# Mutating a nanobody against a Ryr domain-containing protein

The target was a ryanodine receptor Ryr domain-containing protein from Bacteroidota.

Target sequence: MSDVNFQGTQEEWEALVLKNKIKTIAMACHEANRVWCMSNGDYSQKHWEEAEQSQQDSVIKGVEYRLSNPNSSYSALHNAWMQYKINNGWIYGVIKDVEKKTHPCIAPFEQLPIHQKKKDVLFCAIVDALK

Starting nanobody, numbered sequentially: DVQLVESGGGLVQPGGSLRLSCAASGDIFSIDAIGWYRQAPGKQRELVATILLLDVKVYADSVKGRFTISRDNAKNTVYLQMNSLRPEDTAVYYCNARQILSLGTRADYWGQGTLVTVSS

Predicted starting complex, target first:
Amino acid sequence: MSDVNFQGTQEEWEALVLKNKIKTIAMACHEANRVWCMSNGDYSQKHWEEAEQSQQDSVIKGVEYRLSNPNSSYSALHNAWMQYKINNGWIYGVIKDVEKKTHPCIAPFEQLPIHQKKKDVLFCAIVDALK
Amino acid sequence: DVQLVESGGGLVQPGGSLRLSCAASGDIFSIDAIGWYRQAPGKQRELVATILLLDVKVYADSVKGRFTISRDNAKNTVYLQMNSLRPEDTAVYYCNARQILSLGTRADYWGQGTLVTVSS
Repeated sequence: MSDVNFQGTQEEWEALVLKNKIKTIAMACHEANRVWCMSNGDYSQKHWEEAEQSQQDSVIKGVEYRLSNPNSSYSALHNAWMQYKINNGWIYGVIKDVEKKTHPCIAPFEQLPIHQKKKDVLFCAIVDALK
Repeated sequence: DVQLVESGGGLVQPGGSLRLSCAASGDIFSIDAIGWYRQAPGKQRELVATILLLDVKVYADSVKGRFTISRDNAKNTVYLQMNSLRPEDTAVYYCNARQILSLGTRADYWGQGTLVTVSS
């Protein structure tokens, strides 16, 4: 178990508590999404510790978005995720490909298959329950 | 609501040891940080040690290497093992539990404190 040697202001300590909570929620969301993907035949998602940094960052940003926008629609969450991916060079592609930065869900929310839309529902439910 | 009951304080000589206990009850599943603060006469309350989610432990520099925070989840109890005690460690020690309710809002719950006196 890690011990953190804190050398900072009261505000920095309080920010660490919040940051750790956000990470904890993000890990739960990621693992739930991984299982949801498996139930739909997609075994490509790694456990949190082995996931790409870009994946971890996008999940954390999603948690932060939902905490800041607790009554937002599921399409709003999808749009925030999509904009984050686009800002990092990702484009639509039929196959998720980390090297080419393609993702099949870079499309309007309304055009997503129902099982993909339910990822956003699951995400929000977890964030709301753990906040 | 969270209730916190501290125990284990007392009088000890410099270089001695004490173990503090904090028994937590109530709405304990929403606690984001739990640990110990202390307040010496005429000073502000200061963080001593805390356990965050995922068992991340944080210590004040003044106690690192001498104090160890731990917990027993079956008993919902947090411990502070205090070794190599110094007169400067004399204070009322308070257990604190923190819930983060939103990005800008938190709740803090405090015990009533337990006195530790390190007399030369």

All structures and binding outcomes described here were predicted computationally rather than measured.

## Trial 1: Nanobody Leu52 and Arg98

With phenylalanine in place of Leu52 (CDR2) and lysine in place of Arg98 (CDR3), the nanobody was predicted to bind less strongly than the starting design. Leu52 had rested against target Leu16 and Asn20, while Arg98 had formed a salt bridge with target Glu14. The variant could not be placed reliably, leaving the cause open.

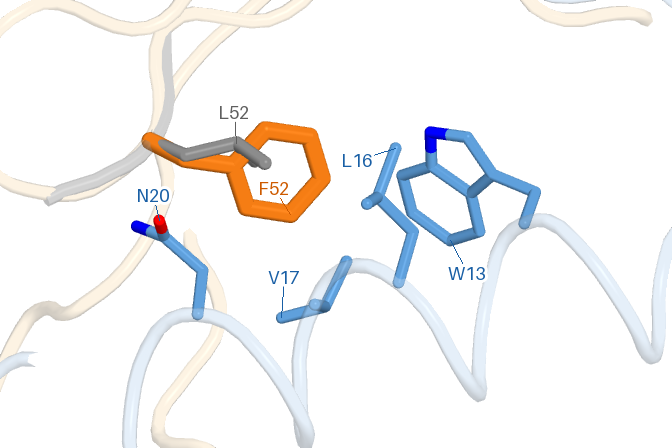
Phenylalanine (orange) in place of Leu52 (gray), overlaid on the earlier pose beside target Leu16 and Asn20 (blue). Dashes in these pictures mark polar contacts in a single prediction; the text goes by what most predictions agree on, which may be fewer bonds.

## Trial 2: Nanobody Ala33 and Val58

The modelled interface with valine in place of Ala33 (CDR1) and isoleucine in place of Val58 (CDR2) was plausibly less stable. Ala33 had touched target Val17, and Val58 target Val4, Phe6 and Trp13. Both mutations added bulk, but no dependable structure showed whether crowding followed.

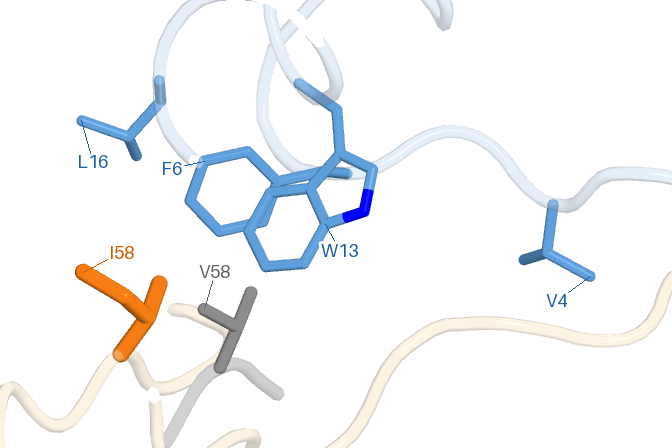
Isoleucine in place of Val58, near target Val4, Phe6 and Trp13.

## Trial 3: Nanobody Leu52 and Asp55

With glutamate in place of Leu52 and tyrosine in place of Asp55, both in CDR2, predicted binding fell sharply. Asp55 had only grazed target Ser2. Charge at Leu52's packing site may have been costly, although the new geometry was uncertain.

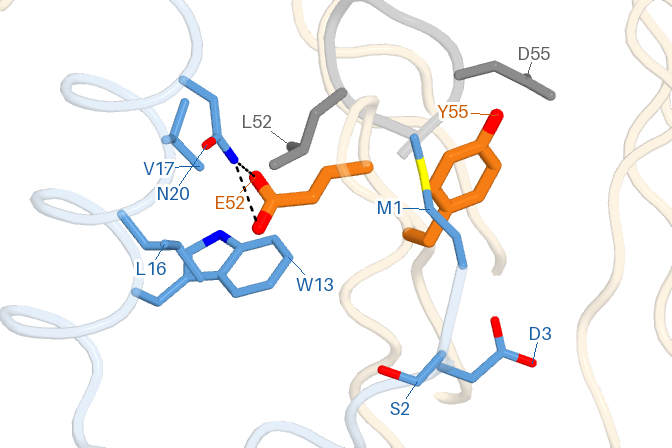
Glutamate and tyrosine in place of Leu52 and Asp55, near target Ser2, Leu16 and Asn20.

## Trial 4: Nanobody Arg98 and Leu103

The CDR3 variant with methionine in place of Arg98 and isoleucine in place of Leu103 was predicted to bind more strongly. Met98 exchanged the salt bridge for packing against target Glu14 and Val17, whereas Ile103 loosened leucine's hold on target Leu18, Leu67 and Ser68. Nanobody Tyr59 gained a backbone hydrogen bond to target Phe6. The gains presumably outweighed the losses, and both mutations were carried forward.

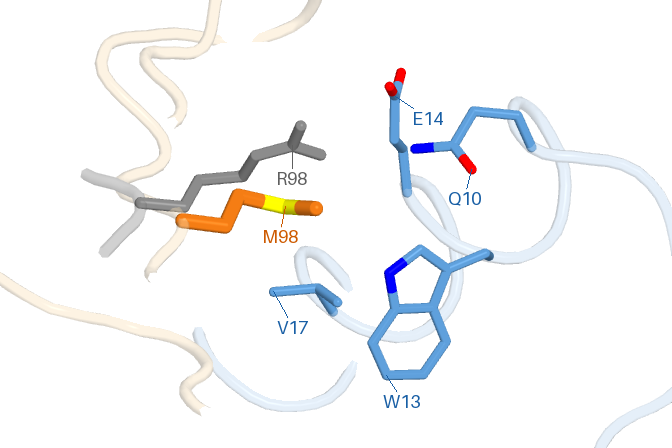
Methionine in place of Arg98, near target Glu14 and Val17.

## Trial 5: Nanobody Lys57 and Arg106

The interface with arginine in place of Lys57 (CDR2) and glutamate in place of Arg106 (CDR3) was computed to be far less stable. Lys57's backbone had paired with target Val4, and Arg106 had formed a salt bridge with target Glu14. No trustworthy structure emerged, but repulsion between the glutamates was a reasonable inference.

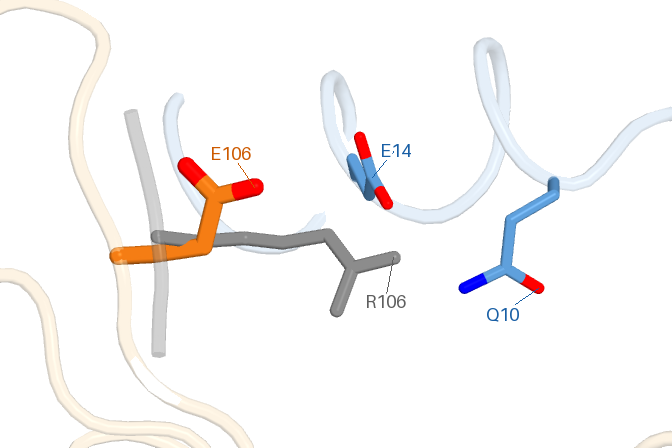
Glutamate in place of Arg106, overlaid on the earlier pose beside target Gln10 and Glu14.

## Trial 6: Nanobody Val58 and Ile103

With isoleucine in place of Val58 and aspartate in place of Ile103, expected binding dropped steeply. Ile58 kept target Phe6 and reached Leu16, but lost Val4 and Trp13. Asp103 made no lasting contact, perhaps because a carboxylate suited the target's Leu18 and Leu67 poorly.

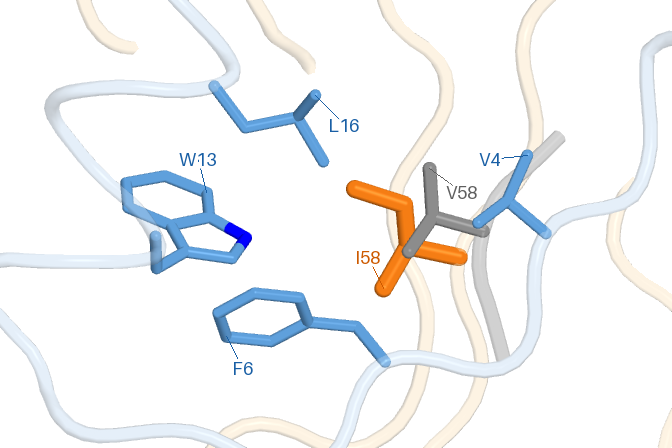
Isoleucine in place of Val58, near target Phe6 and Leu16.

## Trial 7: Nanobody Val58 and Ile100

The variant with methionine in place of Val58 and glycine in place of Ile100 (CDR3) was predicted to bind far less strongly than the best design so far. Met58 retained valine's partners and added target Leu16. Glycine, lacking a side chain, surrendered the packing against target Val17, Leu18 and Lys21, and a backbone hydrogen bond to Lys21 also vanished. These losses probably mattered.

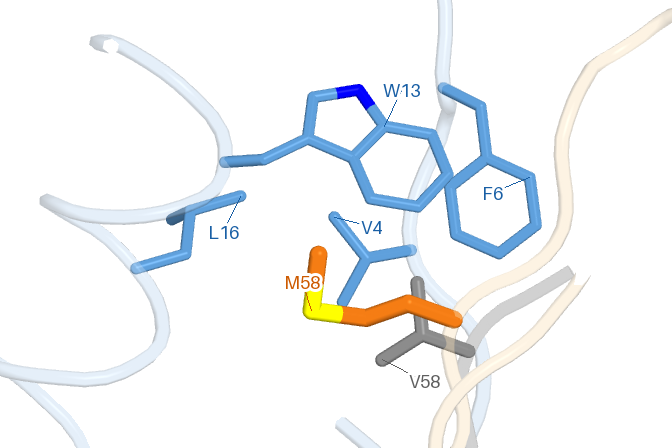
Methionine in place of Val58, near target Val4, Phe6, Trp13 and Leu16.

## Trial 8: Nanobody Thr50 and Tyr59

With valine in place of both Thr50 and Tyr59 in CDR2, the modelled interface was plausibly as stable as before. Val50, shaped like threonine, still lay against target Trp13. Val59 lost tyrosine's contact with target Asp3 and backbone bonds to Val4 and Phe6, possibly offset by a hydrogen bond from nanobody Asp61 to target Gln7. Neither mutation was kept.

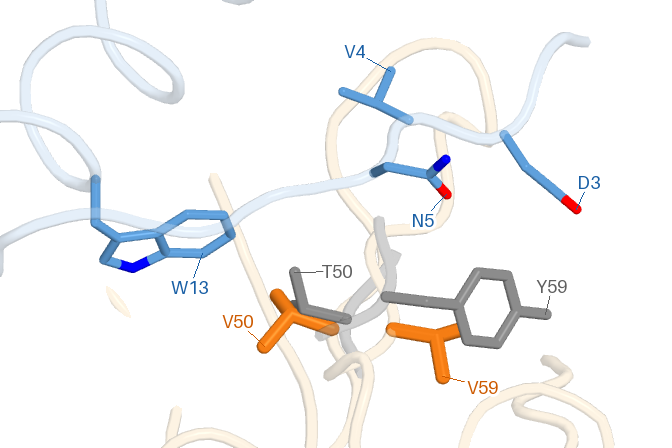
Valines in place of Thr50 and Tyr59, near target Asp3, Val4 and Trp13.

## Trial 9: Nanobody Asp32 and Ile100

With glutamate in place of Asp32 (CDR1) and tyrosine in place of Ile100, predicted binding declined greatly. Both original residues had held target Lys21, Asp32 through a salt bridge. Larger side chains may have fitted badly there, though the variant's placement was unresolved.

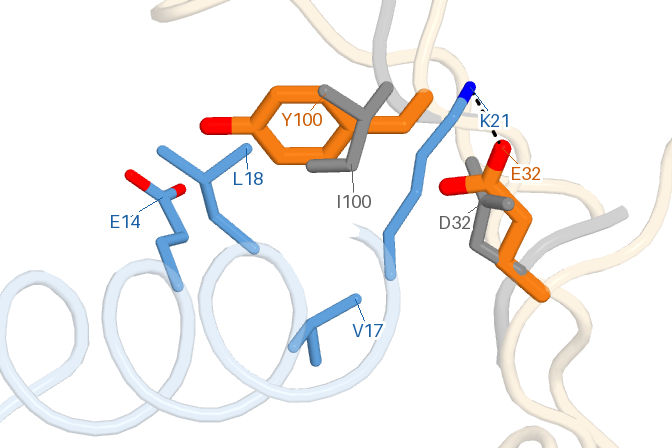
Glutamate and tyrosine in place of Asp32 and Ile100, near target Val17, Leu18 and Lys21.

## Trial 10: Nanobody Val58 and Arg106

With isoleucine in place of Val58 and lysine in place of Arg106, the nanobody was expected to bind about as strongly as the best design so far. Ile58 preserved valine's contacts, and Lys106 the salt bridge to target Glu14. Neither was retained, but the result suggested that Ile58's companion mutations had contributed to the losses in trials 2 and 6.

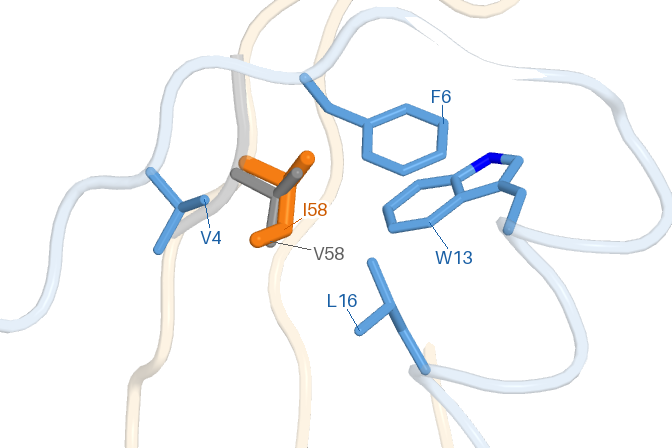
Isoleucine in place of Val58, beside target Val4, Phe6 and Trp13.

## Trial 11: Nanobody Leu53 and Asp55

The interface with tyrosine in place of Leu53 (CDR2) and isoleucine in place of Asp55 was predicted to be much less stable. Leu53 had nestled against target Lys21 and Thr24, its backbone bonded to Asn20. An aromatic ring might have disturbed this fit, but the new contacts could not be established.

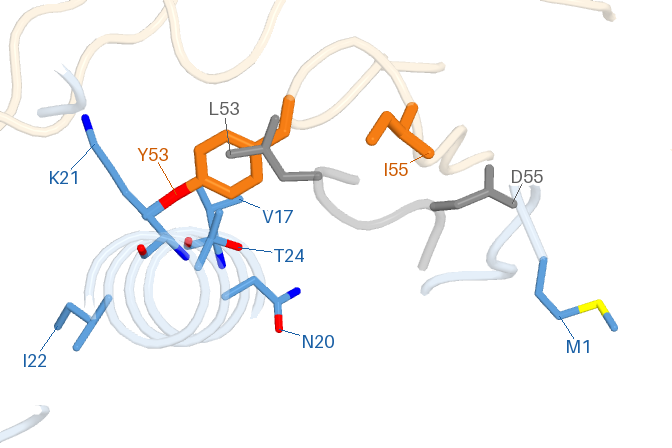
Tyrosine and isoleucine in place of Leu53 and Asp55, near target Met1, Asn20, Lys21 and Thr24.

## Trial 12: Nanobody Ile103 and Arg106

With leucine in place of Ile103 and histidine in place of Arg106, computed binding rose. The restored leucine regained close contact with target Leu18, Leu67 and Ser68, apparently fitting better than its β-branched isomer. His106 stayed against target Glu14, with a hydrogen bond replacing the salt bridge. Nanobody Ile100 lost its backbone bond to target Lys21. Both mutations were carried forward.

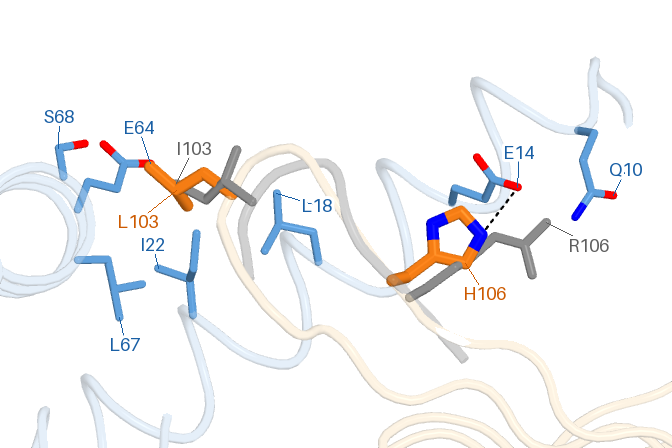
Leucine and histidine in place of Ile103 and Arg106, near target Glu14, Leu18, Leu67 and Ser68.

## Trial 13: Nanobody Asp32 and Leu52

The variant with alanine in place of Asp32 and aspartate in place of Leu52 was predicted to bind far more weakly. Its arrangement was uncertain, but alanine could not form the salt bridge to target Lys21, and aspartate put charge where leucine had met target Trp13 and Asn20. Either could have been responsible.

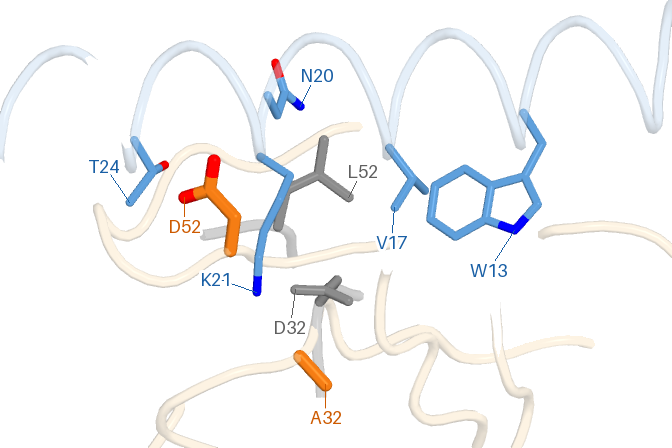
Alanine and aspartate in place of Asp32 and Leu52, near target Trp13, Asn20 and Lys21.

## Trial 14: Nanobody Val56 and Lys57

With histidine in place of Val56 and threonine in place of Lys57 in CDR2, the modelled interface was plausibly less stable. His56, like valine, merely brushed the target. Thr57 kept the backbone bond to target Val4 and hydrogen-bonded to Asp3, but lost the backbone bond to Ser2, perhaps loosening the target's N-terminal segment.

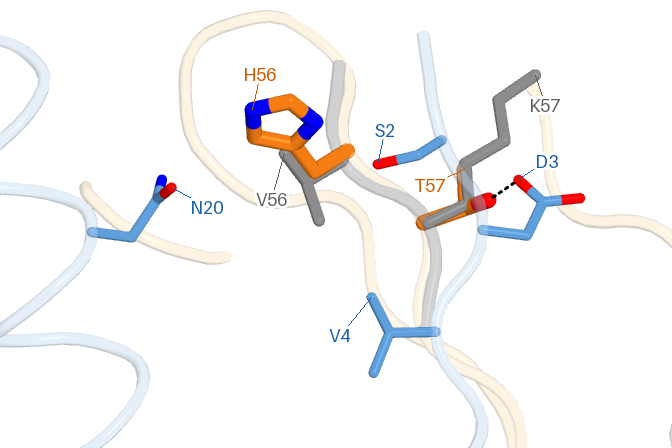
Histidine and threonine in place of Val56 and Lys57, near target Ser2, Asp3 and Val4.

## Trial 15: Nanobody Val56 and Tyr59

With isoleucine in place of Val56 and lysine in place of Tyr59, predicted binding stayed roughly level. Ile56 remained peripheral. Lys59 lost contact with target Asp3 but kept the backbone bonds to Val4 and Phe6, suggesting that the ring was dispensable. Neither mutation was adopted.

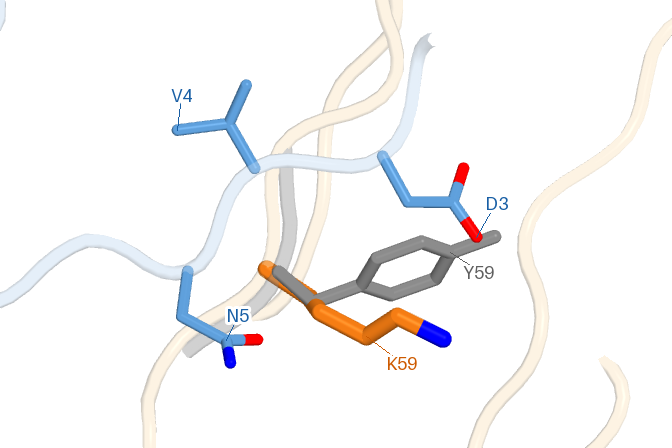
Lysine in place of Tyr59, near target Asp3, Val4 and Asn5.

## Trial 16: Nanobody Lys57 and Val58

The variant with tyrosine in place of Lys57 and methionine in place of Val58 was expected to bind less strongly than the best design so far. Both positions kept their contacts, and Tyr57 added packing against target Met1 and Asp3. Apart from nanobody Leu53 losing target Lys21, the contacts offered little explanation.

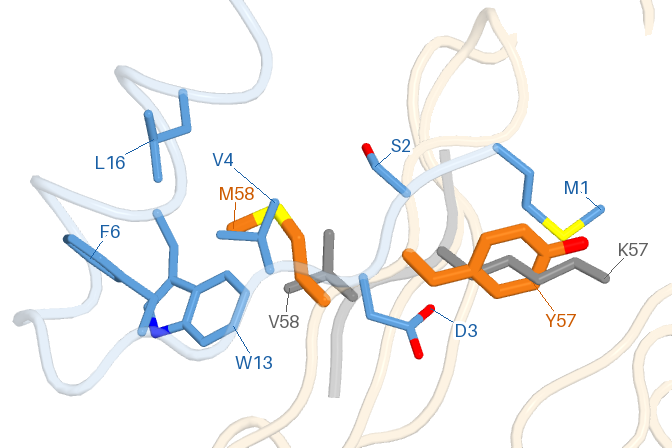
Tyrosine and methionine in place of Lys57 and Val58, near target Met1, Asp3, Phe6 and Trp13.

## Trial 17: Nanobody Leu54 and Asp108

With arginine in place of Leu54 (CDR2) and histidine in place of Asp108 (CDR3), the modelled interface was plausibly more stable. Arg54 preserved packing against target Thr24 and Met27 and added hydrogen bonds to Asn20 and Thr24, despite approaching the target's positively charged Lys23. Asp108 had sat near the like-charged target Glu14, to which His108 now hydrogen-bonded. Either mutation may have helped, and both were kept.

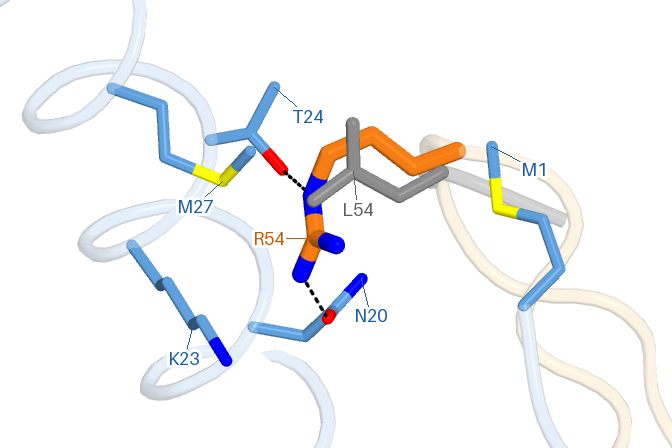
Arginine in place of Leu54, near target Asn20, Lys23, Thr24 and Met27.

## The resulting design and the target's preferences

The best design overall carried Arg54, Met98, His106 and His108, and was predicted to bind far more strongly than the starting nanobody, through a confidently modelled interface.

Final sequence: DVQLVESGGGLVQPGGSLRLSCAASGDIFSIDAIGWYRQAPGKQRELVATILLRDVKVYADSVKGRFTISRDNAKNTVYLQMNSLRPEDTAVYYCNAMQILSLGTHAHYWGQGTLVTVSS

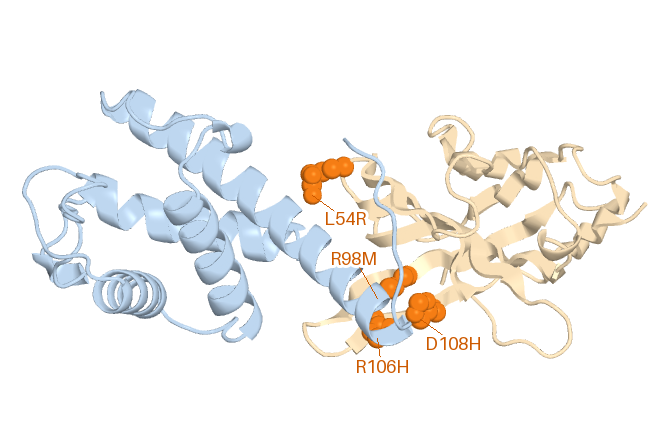
The final complex, with the target pale blue, the nanobody pale orange and side chains differing from the start as orange spheres.

Because mutations came in pairs, preferences at single positions remained inferences. The predictions favored aliphatic nanobody side chains on the target's hydrophobic surfaces: Leu52 against Trp13, Val58 against Val4, Phe6 and Trp13, Met98 and Ile100 around Val17, and Leu103 against Leu18 and Leu67. They also favored keeping nanobody Asp32 and Leu53 beside target Lys21, and placing hydrogen-bond donors at positions 106 and 108 facing target Glu14. At position 54, a long side chain with a polar tip suited target Asn20, Thr24 and Met27. Positions 57 and 59 held the target's N-terminal segment largely through their backbones, with 59 appearing the more tolerant.

The predictions argued against acidic residues at nanobody positions 52, 103 and 106, glycine or tyrosine at 100, aromatic rings at 52 or 53, and replacing Asp32.